The target is a BFN domain-containing protein from Prevotellaceae, possibly a single domain of a longer chain. Its binding site is built mostly of loops and strands.

Target sequence: MATKERLIFKGVSEIVGTEDMGLLILTDENNMRQISIVCDKAMAVQLELRTKDIPIVNIMLPEVLCRMQGINPDSGYELLIDDLVEGQYRTTLYDKKNKKAEIIRASDAVLLSYVAKIPIYIDSVLLARQSVAYSENSRGVSLPVNTISDKMLQAALEKAIQEENYELASHLRDEKKRRERNSNKANNLSEIDERS

Starting design, an 82-residue helical minibinder: GEEEIRKEAFELFEKLLELMKLIKENPNNSEKYEDEFIKYYDQLEELLDEDEDLFYSDVALHLYYVFVGYAYGKIKRARRKR

The predicted pose of the binder on its target:
Amino acid sequence: MATKERLIFKGVSEIVGTEDMGLLILTDENNMRQISIVCDKAMAVQLELRTKDIPIVNIMLPEVLCRMQGINPDSGYELLIDDLVEGQYRTTLYDKKNKKAEIIRASDAVLLSYVAKIPIYIDSVLLARQSVAYSENSRGVSLPVNTISDKMLQAALEKAIQEENYELASHLRDEKKRRERNSNKANNLSEIDERS
Amino acid sequence: GEEEIRKEAFELFEKLLELMKLIKENPNNSEKYEDEFIKYYDQLEELLDEDEDLFYSDVALHLYYVFVGYAYGKIKRARRKR
């Protein structure tokens, strides 16, 4: 078994019930398994800017420094996630040509990997323990809506509309309609039982 | 059953997320909310012990577990510094 496996960044998700955090979704190369890295909203925005190809990114600090230092796919830099300690992934940036290593925050590693197109890896045992089957529906949007309370659902819907997150708002509305249909079905069955 | 465990887990997630909000909103008076968070997080870990495979096969349940685990780690680090 390989000692490390390459990860591919797929997008930023958010969880219903929180406003100040994001989830960075990464998969193995075969799109079979995913892991999630918690990040603050500022980092989520930074990655979203790049996935949307917003032109200002070309003169932002990560891009400028990578160009100045020659950090690119051929440069011998790579990133490794090798532990999870108190909810935080431990990540190291390796400069293999100069035999240097630095601890780097996991969300910054994802950004650097995206900007410089350098590989990011995870320890194989860690991936096996922390991953779940990859769902294309979770890419870019987290949708754990079928079991949250009506109160959380309504609050999340209002927030999604306020933030003009219409993709999320649509999913939340669909779940609300599903619950209303199920409530009507349950009421009809109860009425039938009472007649008997 | 797995559906009952899943339902119980999401009830705990709701409480944990509400406590995270209260901790953020009350930075000078957060210890009682932190205590309550730890209590519910320990209950979540008991559910994970009952059916660990569920927490790693249900994507939604897994994402919330990752998120609250991150928050738990932050609380523990903050309490050690005090």
């Amino acid at each position: 078994m390989a000692t490390k496996e390459r990860l591919i960044f797929k997008g930023v998700s958010e969880i219903v019930g929180t406003e100040d955090m994001g989830l960075l979704i990464l998969t193995d190369e075969n799109n079979m398994r995913q892991i999630s890295i918690v990040c603050d909203k500022a980092m989520a925005v930074q990655l979203e800017l790049r996935t949307k190809d917003i032109p200002i990114v070309n003169i932002m600090l990560p891009e400028v420094l990578c160009r100045m230092q020659g950090i690119n796919p051929d440069s011998g830099y790579e990133l490794l996630i090798d532990d999870l300690v108190e909810g935080q992934y431990r990540t190291t940036l390796y400069d293999k040509k100069n035999k240097k290593a630095e601890i780097i925050r996991a969300s910054d590693a994802v950004l650097l990997s995206y900007v410089a197109k350098i590989p990011i890896y995870i320890d194989s045992v860690l991936l096996a323990r922390q991953s779940v089957a990859y769902s294309e529906n979770s890419r870019g949007v987290s949708l754990p809506v079928n079991t949250i309370s009506d109160k959380m659902l309504q609050a999340a819907l209002e927030k999604a509309i306020q933030e003009e997150n219409y993709e999320l708002a649509s999913h939340l509305r669909d779940e609300k309609k599903r619950r209303e249909r199920n409530s009507n079905k349950a009421n009809n069955l109860s009425e039938i039982d009472e007649r008997s | 059953g797995e559906e009952e465990i899943r339902k119980e887990a999401f009830e705990l997630f709701e409480k944990l997320l509400e406590l995270m909000k209260l901790i953020k909103e009350n930075p000078n008076n957060s210890e009682k909310y932190e205590d309550e968070f730890i209590k519910y997080y320990d209950q979540l870990e008991e559910l994970l012990d009952e059916d660990e495979d569920l927490f790693y096969s249900d994507v939604a349940l897994h994402l919330y577990y990752v998120f609250v685990g991150y928050a738990y780690g932050k609380i523990k680090r903050a309490r050690r510094k005090r």

The site mixes nonpolar side chains, such as Ile15, Met21 and Val38, with polar and acidic ones, such as Gln130, Asp20 and Glu86. All structures and binding outcomes here are computed, not measured. Each candidate puts replacements into the template, the best binder so far, and is compared with it. Replacements come in groups, so their individual effects remain inferences.

## Candidate 1

The F10L, Y64A variant should bind less tightly than the template. In the template, Phe10 on helix 1 rests against target Pro144, while Tyr64 on helix 4 meets target Ile15 and hydrogen-bonds to the Val16 backbone. The candidate has no reliable pose, perhaps because both rings and the hydroxyl are gone.

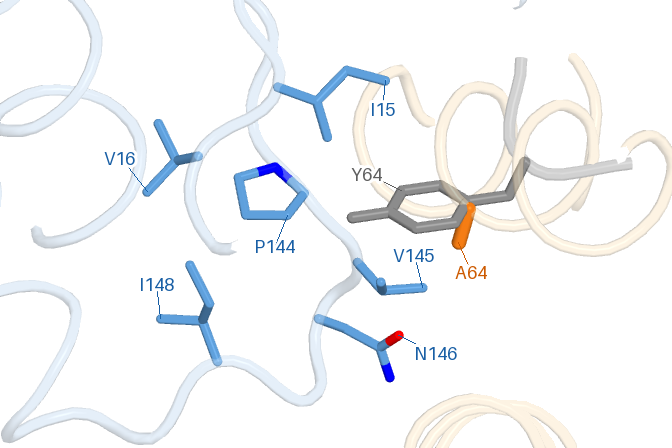
Y64A near target Ile15 and Val16, with the old side chain gray, the new one orange and target residues blue. These views use one predicted model apiece and draw its polar contacts as dashes; the text goes by what most predictions agree on, which may be fewer bonds.

## Candidate 2

The predicted verdict on R6E with V66I is a loss. Arg6 on helix 1 has no lasting target contact, and Val66 on helix 4 only grazes target Ser36 and Val38. The candidate cannot be placed with confidence, and these sparse contacts do not explain why.

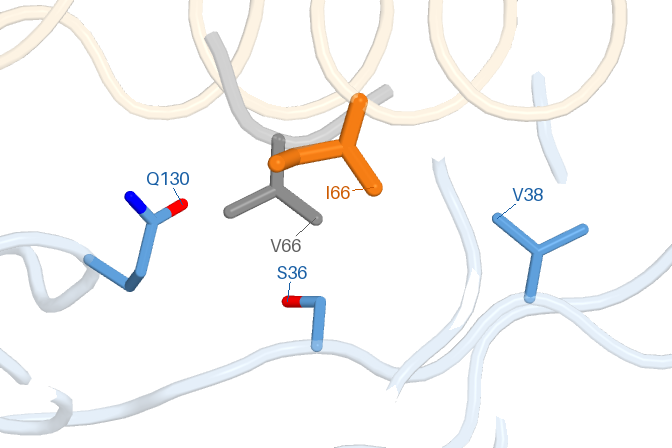
V66I beside target Ser36 and Val38.

## Candidate 3

When you put Y56F, S57H and R80P into the binder, predicted affinity falls. On the template's helix 3, Tyr56 lies against target Gln130 and Ser57 brushes target Val132. Arg80 on helix 4 forms a salt bridge with target Glu86. No dependable pose emerges. Proline cannot make that bridge and may also disturb the helix.

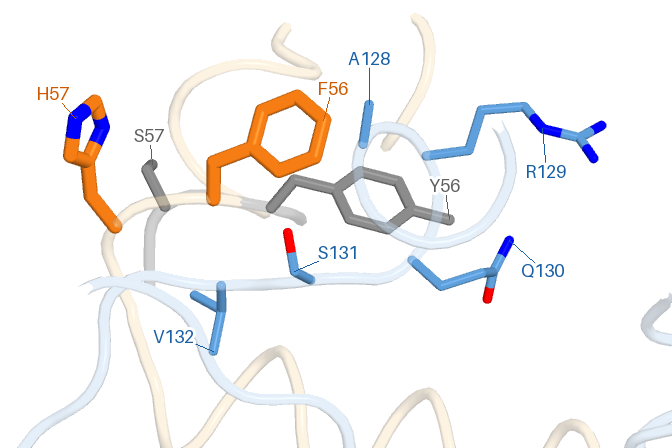
Y56F and S57H near target Gln130 and Val132.

## Candidate 4

What E14F and D58G produce is weaker predicted binding. Glu14 on helix 1 hydrogen-bonds to target Ser149 and touches Met152, while the binder's loop residue Asp58 skims target Val132. The new pose is uncertain. Phenylalanine may be too bulky here, or glycine may loosen the loop.

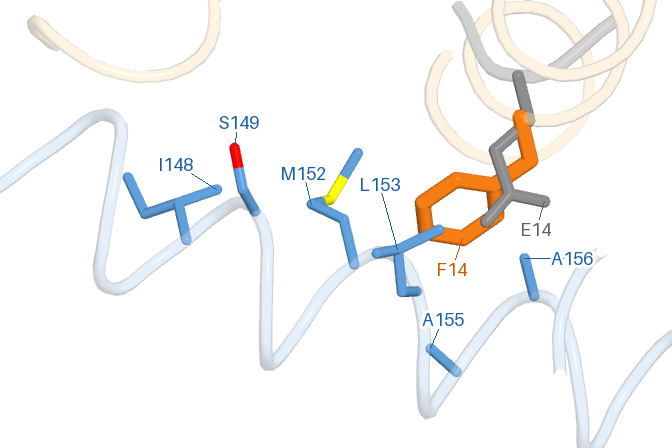
E14F near target Ser149 and Met152.

## Candidate 5

The V59K, Y64N, A71E variant is expected to bind less tightly. All three lie on helix 4. Val59 leans on target Val132 and Ser138, whereas Lys59 hydrogen-bonds to target Gln34 and Ser138. Asn64 trades tyrosine's contacts for a bond to the target's Ser142 backbone, and Glu71 brushes target Met21, where alanine had no stable contact.

The binder shifts, and its Arg77 loses a salt bridge to target Glu86. The new bonds apparently do not repay these losses.

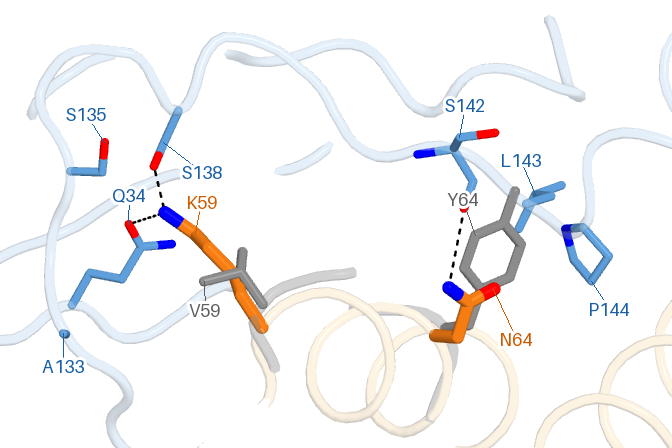
V59K and Y64N near target Gln34, Ser138 and Ser142.

## Candidate 6

For E14G, Y56L and L63F, the computed verdict is a loss. Gly14 gives up glutamate's contacts, and Leu56 meets target Ser131 instead of Gln130. On helix 4, Phe63 keeps leucine's contact with target Leu23 and adds Val141. The pose moves, and binder Phe10 and Tyr64 lose their original partners, so the larger ring may be displacing the helix.

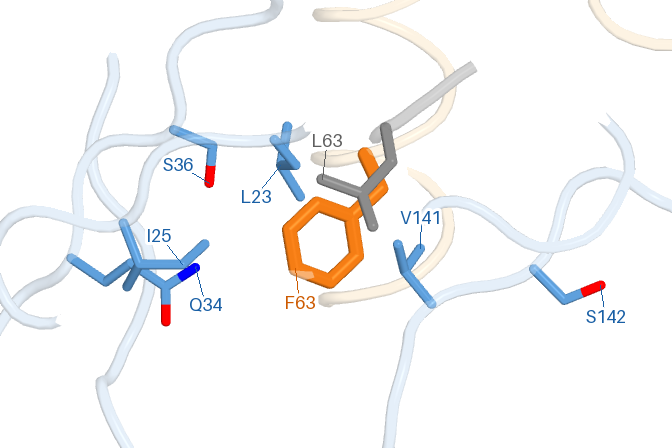
L63F near target Leu23 and Val141.

## Candidate 7

With E11K, V59K and G69N in the binder, predicted affinity rises, and this candidate becomes the template. Position 11 on helix 1 stays clear of the target, and position 69 on helix 4 still only grazes target Gly87. Lys59 exchanges valine's packing for hydrogen bonds to target Gln34 and Ser135.

A long hydrogen-bond donor plausibly suits this polar patch. Candidate 5 also carries it, and may lose through its other replacements.

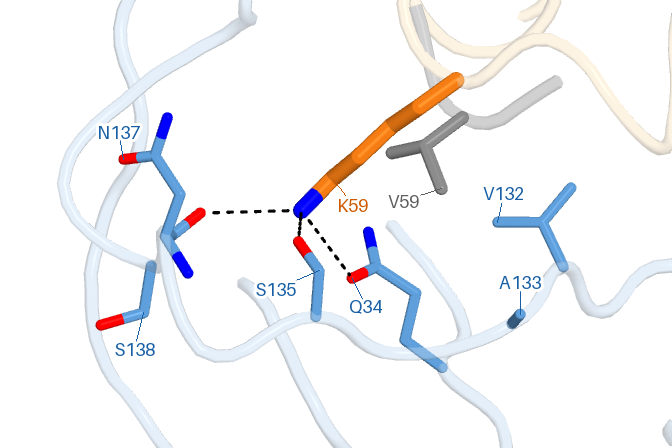
V59K near target Gln34, Ser135 and Ser138.

## Candidate 8

A60F and F67W, both on helix 4, produce much weaker predicted binding. Ala60 hardly reaches the target, whereas Phe60 presses along its loop from Val141 to Pro144. Trp67 keeps phenylalanine's partners, target Ile15, Thr18, Met21 and Val38, but binder Tyr56 leaves target Gln130. The added bulk may keep the binder from seating fully.

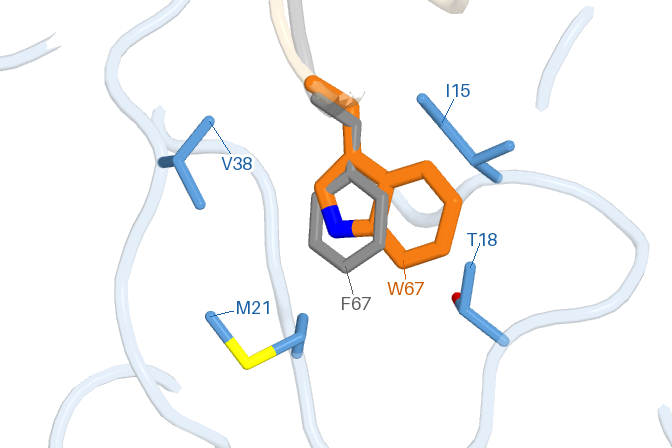
F67W among target Ile15, Thr18, Met21 and Val38.

## Candidate 9

The E14A, L63A variant should bind more tightly, and it becomes the template. Ala14 gives up the bonds to target Ser149 and settles against Ile148. Binder Glu18 takes over at Ser149 and, with binder Leu17, touches target Met152. Ala63 releases target Leu23 but keeps Val141.

Small side chains may let the helices fit better. Unlike glycine at position 14, alanine also favors a helix and offers a methyl group for packing.

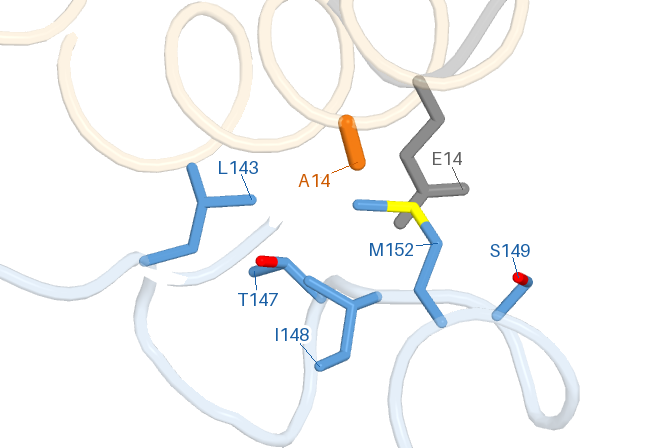
E14A near target Ile148, Ser149 and Met152.

## Candidate 10

The predicted verdict on F10Y, R77W and R80E is a loss. Tyr10 keeps phenylalanine's contacts with target Leu143, Pro144 and Thr147. On helix 4, however, both salt bridges to target Glu86 disappear, and neither new residue holds on to the target. Removing positive charge beside this acid is the likeliest cost.

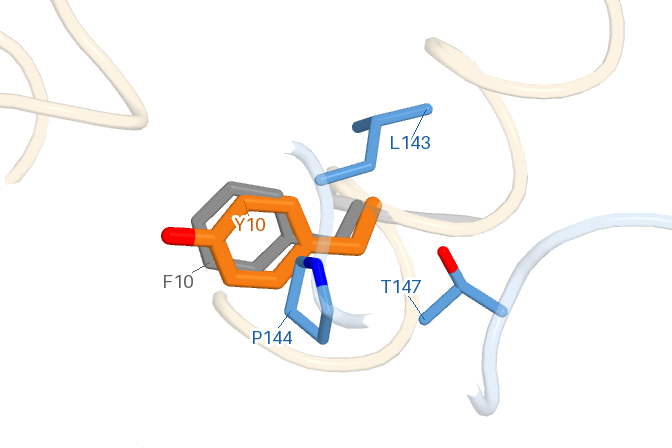
F10Y beside target Leu143, Pro144 and Thr147.

## Candidate 11

When you introduce L17F, K59E and F67Y, predicted affinity falls sharply. On helix 1, Phe17 keeps target Gly17 but swaps leucine's Leu143 and Met152 contacts for Ile15. Binder Ala14 and Glu18 lose their contacts too. Glu59 only skims the polar patch, as lysine does in this template, while Tyr67 adds target Ile15 to phenylalanine's partners. Larger side chains may disturb the fit, and the charge reversal may contribute.

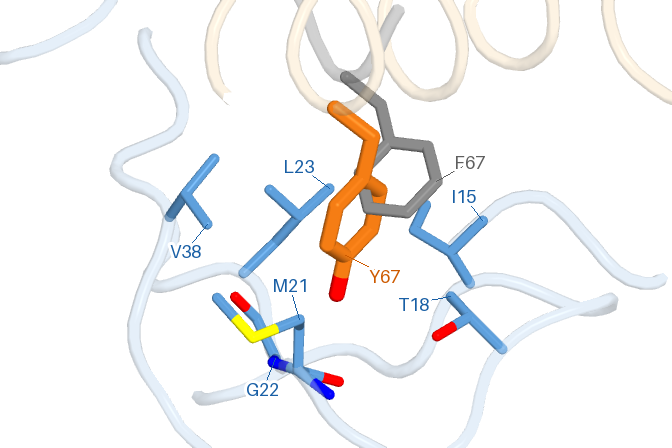
F67Y among target Ile15, Thr18, Met21 and Val38.

## Candidate 12

What L17E and R77Q produce is weaker modelled binding. Glu17 gains a hydrogen bond to the target's Thr18 backbone but leaves Leu143. Gln77 merely brushes target Gln88, losing arginine's salt bridge and backbone bond to Glu86. A neutral amide seems a poor substitute there.

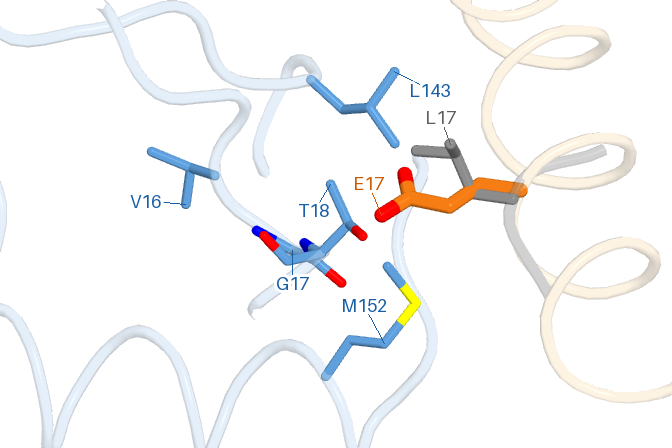
L17E near target Gly17, Thr18 and Leu143.

## Candidate 13

The F10M, Y70Q variant should bind far less tightly. Met10 keeps target Thr147 but loses Leu143 and Pro144. On helix 4, Gln70 retains tyrosine's contact with target Val38 but exchanges Gln88 for Gly87. Other helix 1 contacts also fade. Flexible chains probably cover these surfaces less well than flat rings.

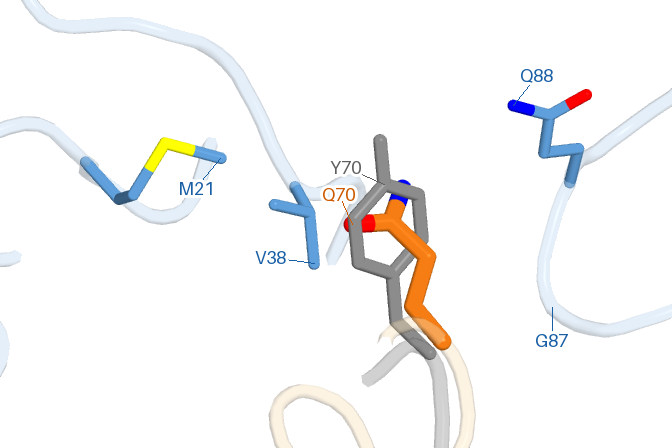
Y70Q near target Val38, Gly87 and Gln88.

## Candidate 14

For K59D with G73A, the computed verdict is a large loss. In the template, Lys59 lightly touches target Ser135, Ser138 and Val141, and Gly73 on helix 4 grazes target Glu86. No trustworthy pose results. Aspartate lacks lysine's reach and donor group, and alanine may crowd a close approach.

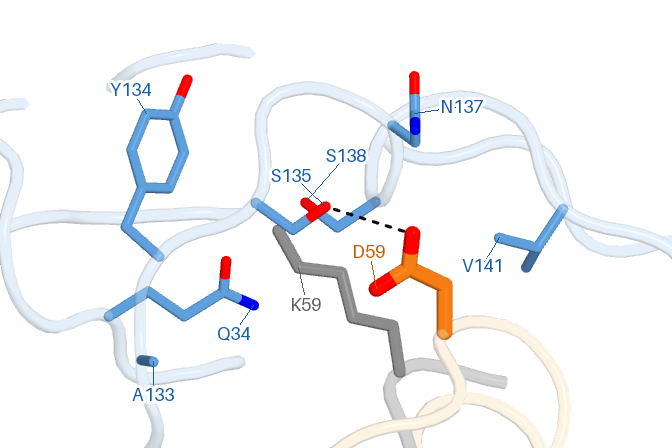
K59D near target Gln34, Ser135 and Ser138.

## Candidate 15

With E18I, Y64E and R77L, predicted affinity drops steeply. In the template, Glu18 on helix 1 bonds to target Ser149, and Arg77 pairs with target Glu86. Tyr64 links two target loops, packing against both and bonding to the Val16 and Leu143 backbones. The candidate has no convincing pose, plausibly because three separate attachments are disrupted together.

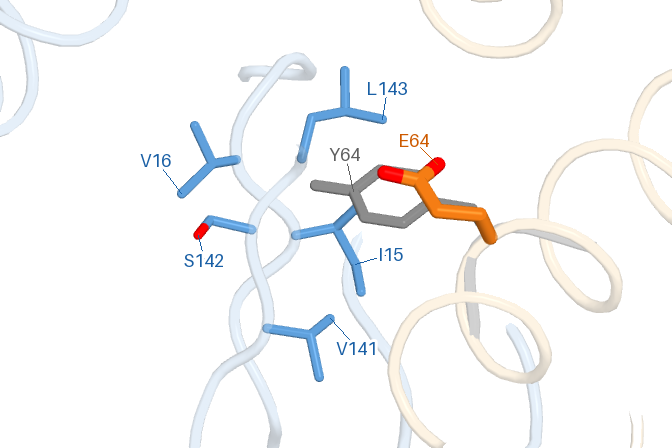
Y64E, with the variant overlaid on the template's pose, near target Ile15, Val16 and Leu143.

## Candidate 16

F67L and K74Q produce tighter predicted binding, and both are kept. Leu67 retains target Met21 and Val38 while releasing Thr18. Further along helix 4, Gln74 drops lysine's faint contact with target Gln88, and elsewhere binder Leu17 leaves target Met152.

These lost contacts do not explain the gain. Since both larger rings at position 67 accompany large losses, leucine may simply fit better.

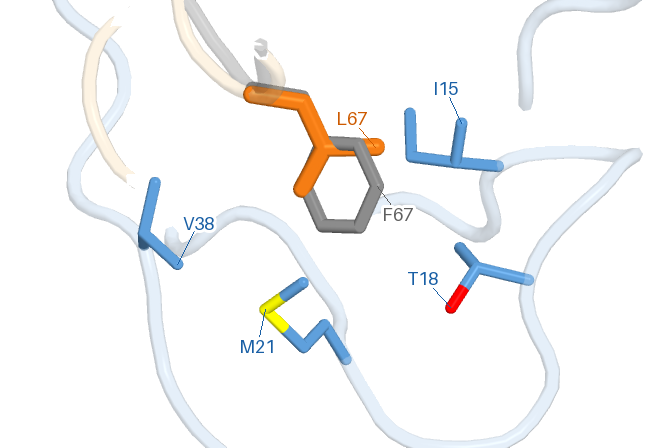
F67L near target Thr18, Met21 and Val38.

## What the target wants

Candidate 16 is the best design overall. It carries E11K, E14A, V59K, L63A, F67L, G69N and K74Q, and is predicted to bind far better than the start, with a confidently modelled interface.

Final design: GEEEIRKEAFKLFAKLLELMKLIKENPNNSEKYEDEFIKYYDQLEELLDEDEDLFYSDKALHAYYVLVNYAYGQIKRARRKR

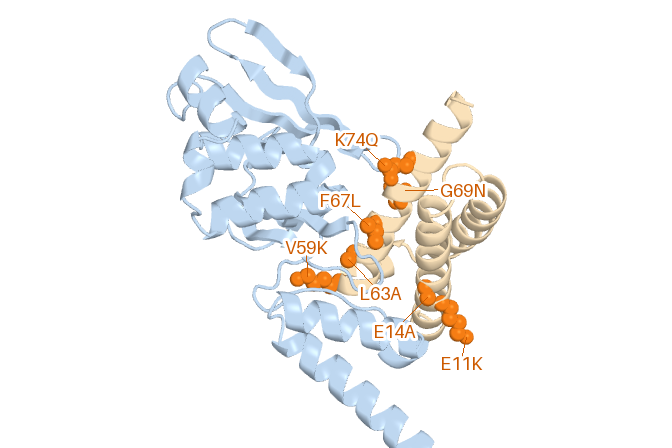
The final complex, with the target pale blue, the binder pale orange and side chains that differ from the start as orange spheres.

The predictions favor an interface carried mainly by helix 4. Tyr64 supplies a ring and hydroxyl for the target loops around Val16 and Leu143, while Leu67 and Tyr70 cover target Met21 and Val38. Lys59 donates hydrogen bonds to target Ser135 and Ser138, and Arg77 and Arg80 give positive charge to target Glu86.

Supporting contacts come from binder Phe10 on target Leu143 and Pro144, Leu17 on target Gly17, and Tyr56 on target Gln130. Binder Lys24 pairs with target Asp20 and His62 bonds to the target's Gln130 backbone, though neither is varied.

The predictions also favor alanine at binder positions 14 and 63. They argue against rings at 14, 17, 60 and 63, enlarging position 67, an acid at 59, and giving up Phe10, Tyr64, Tyr70 or the arginines facing target Glu86.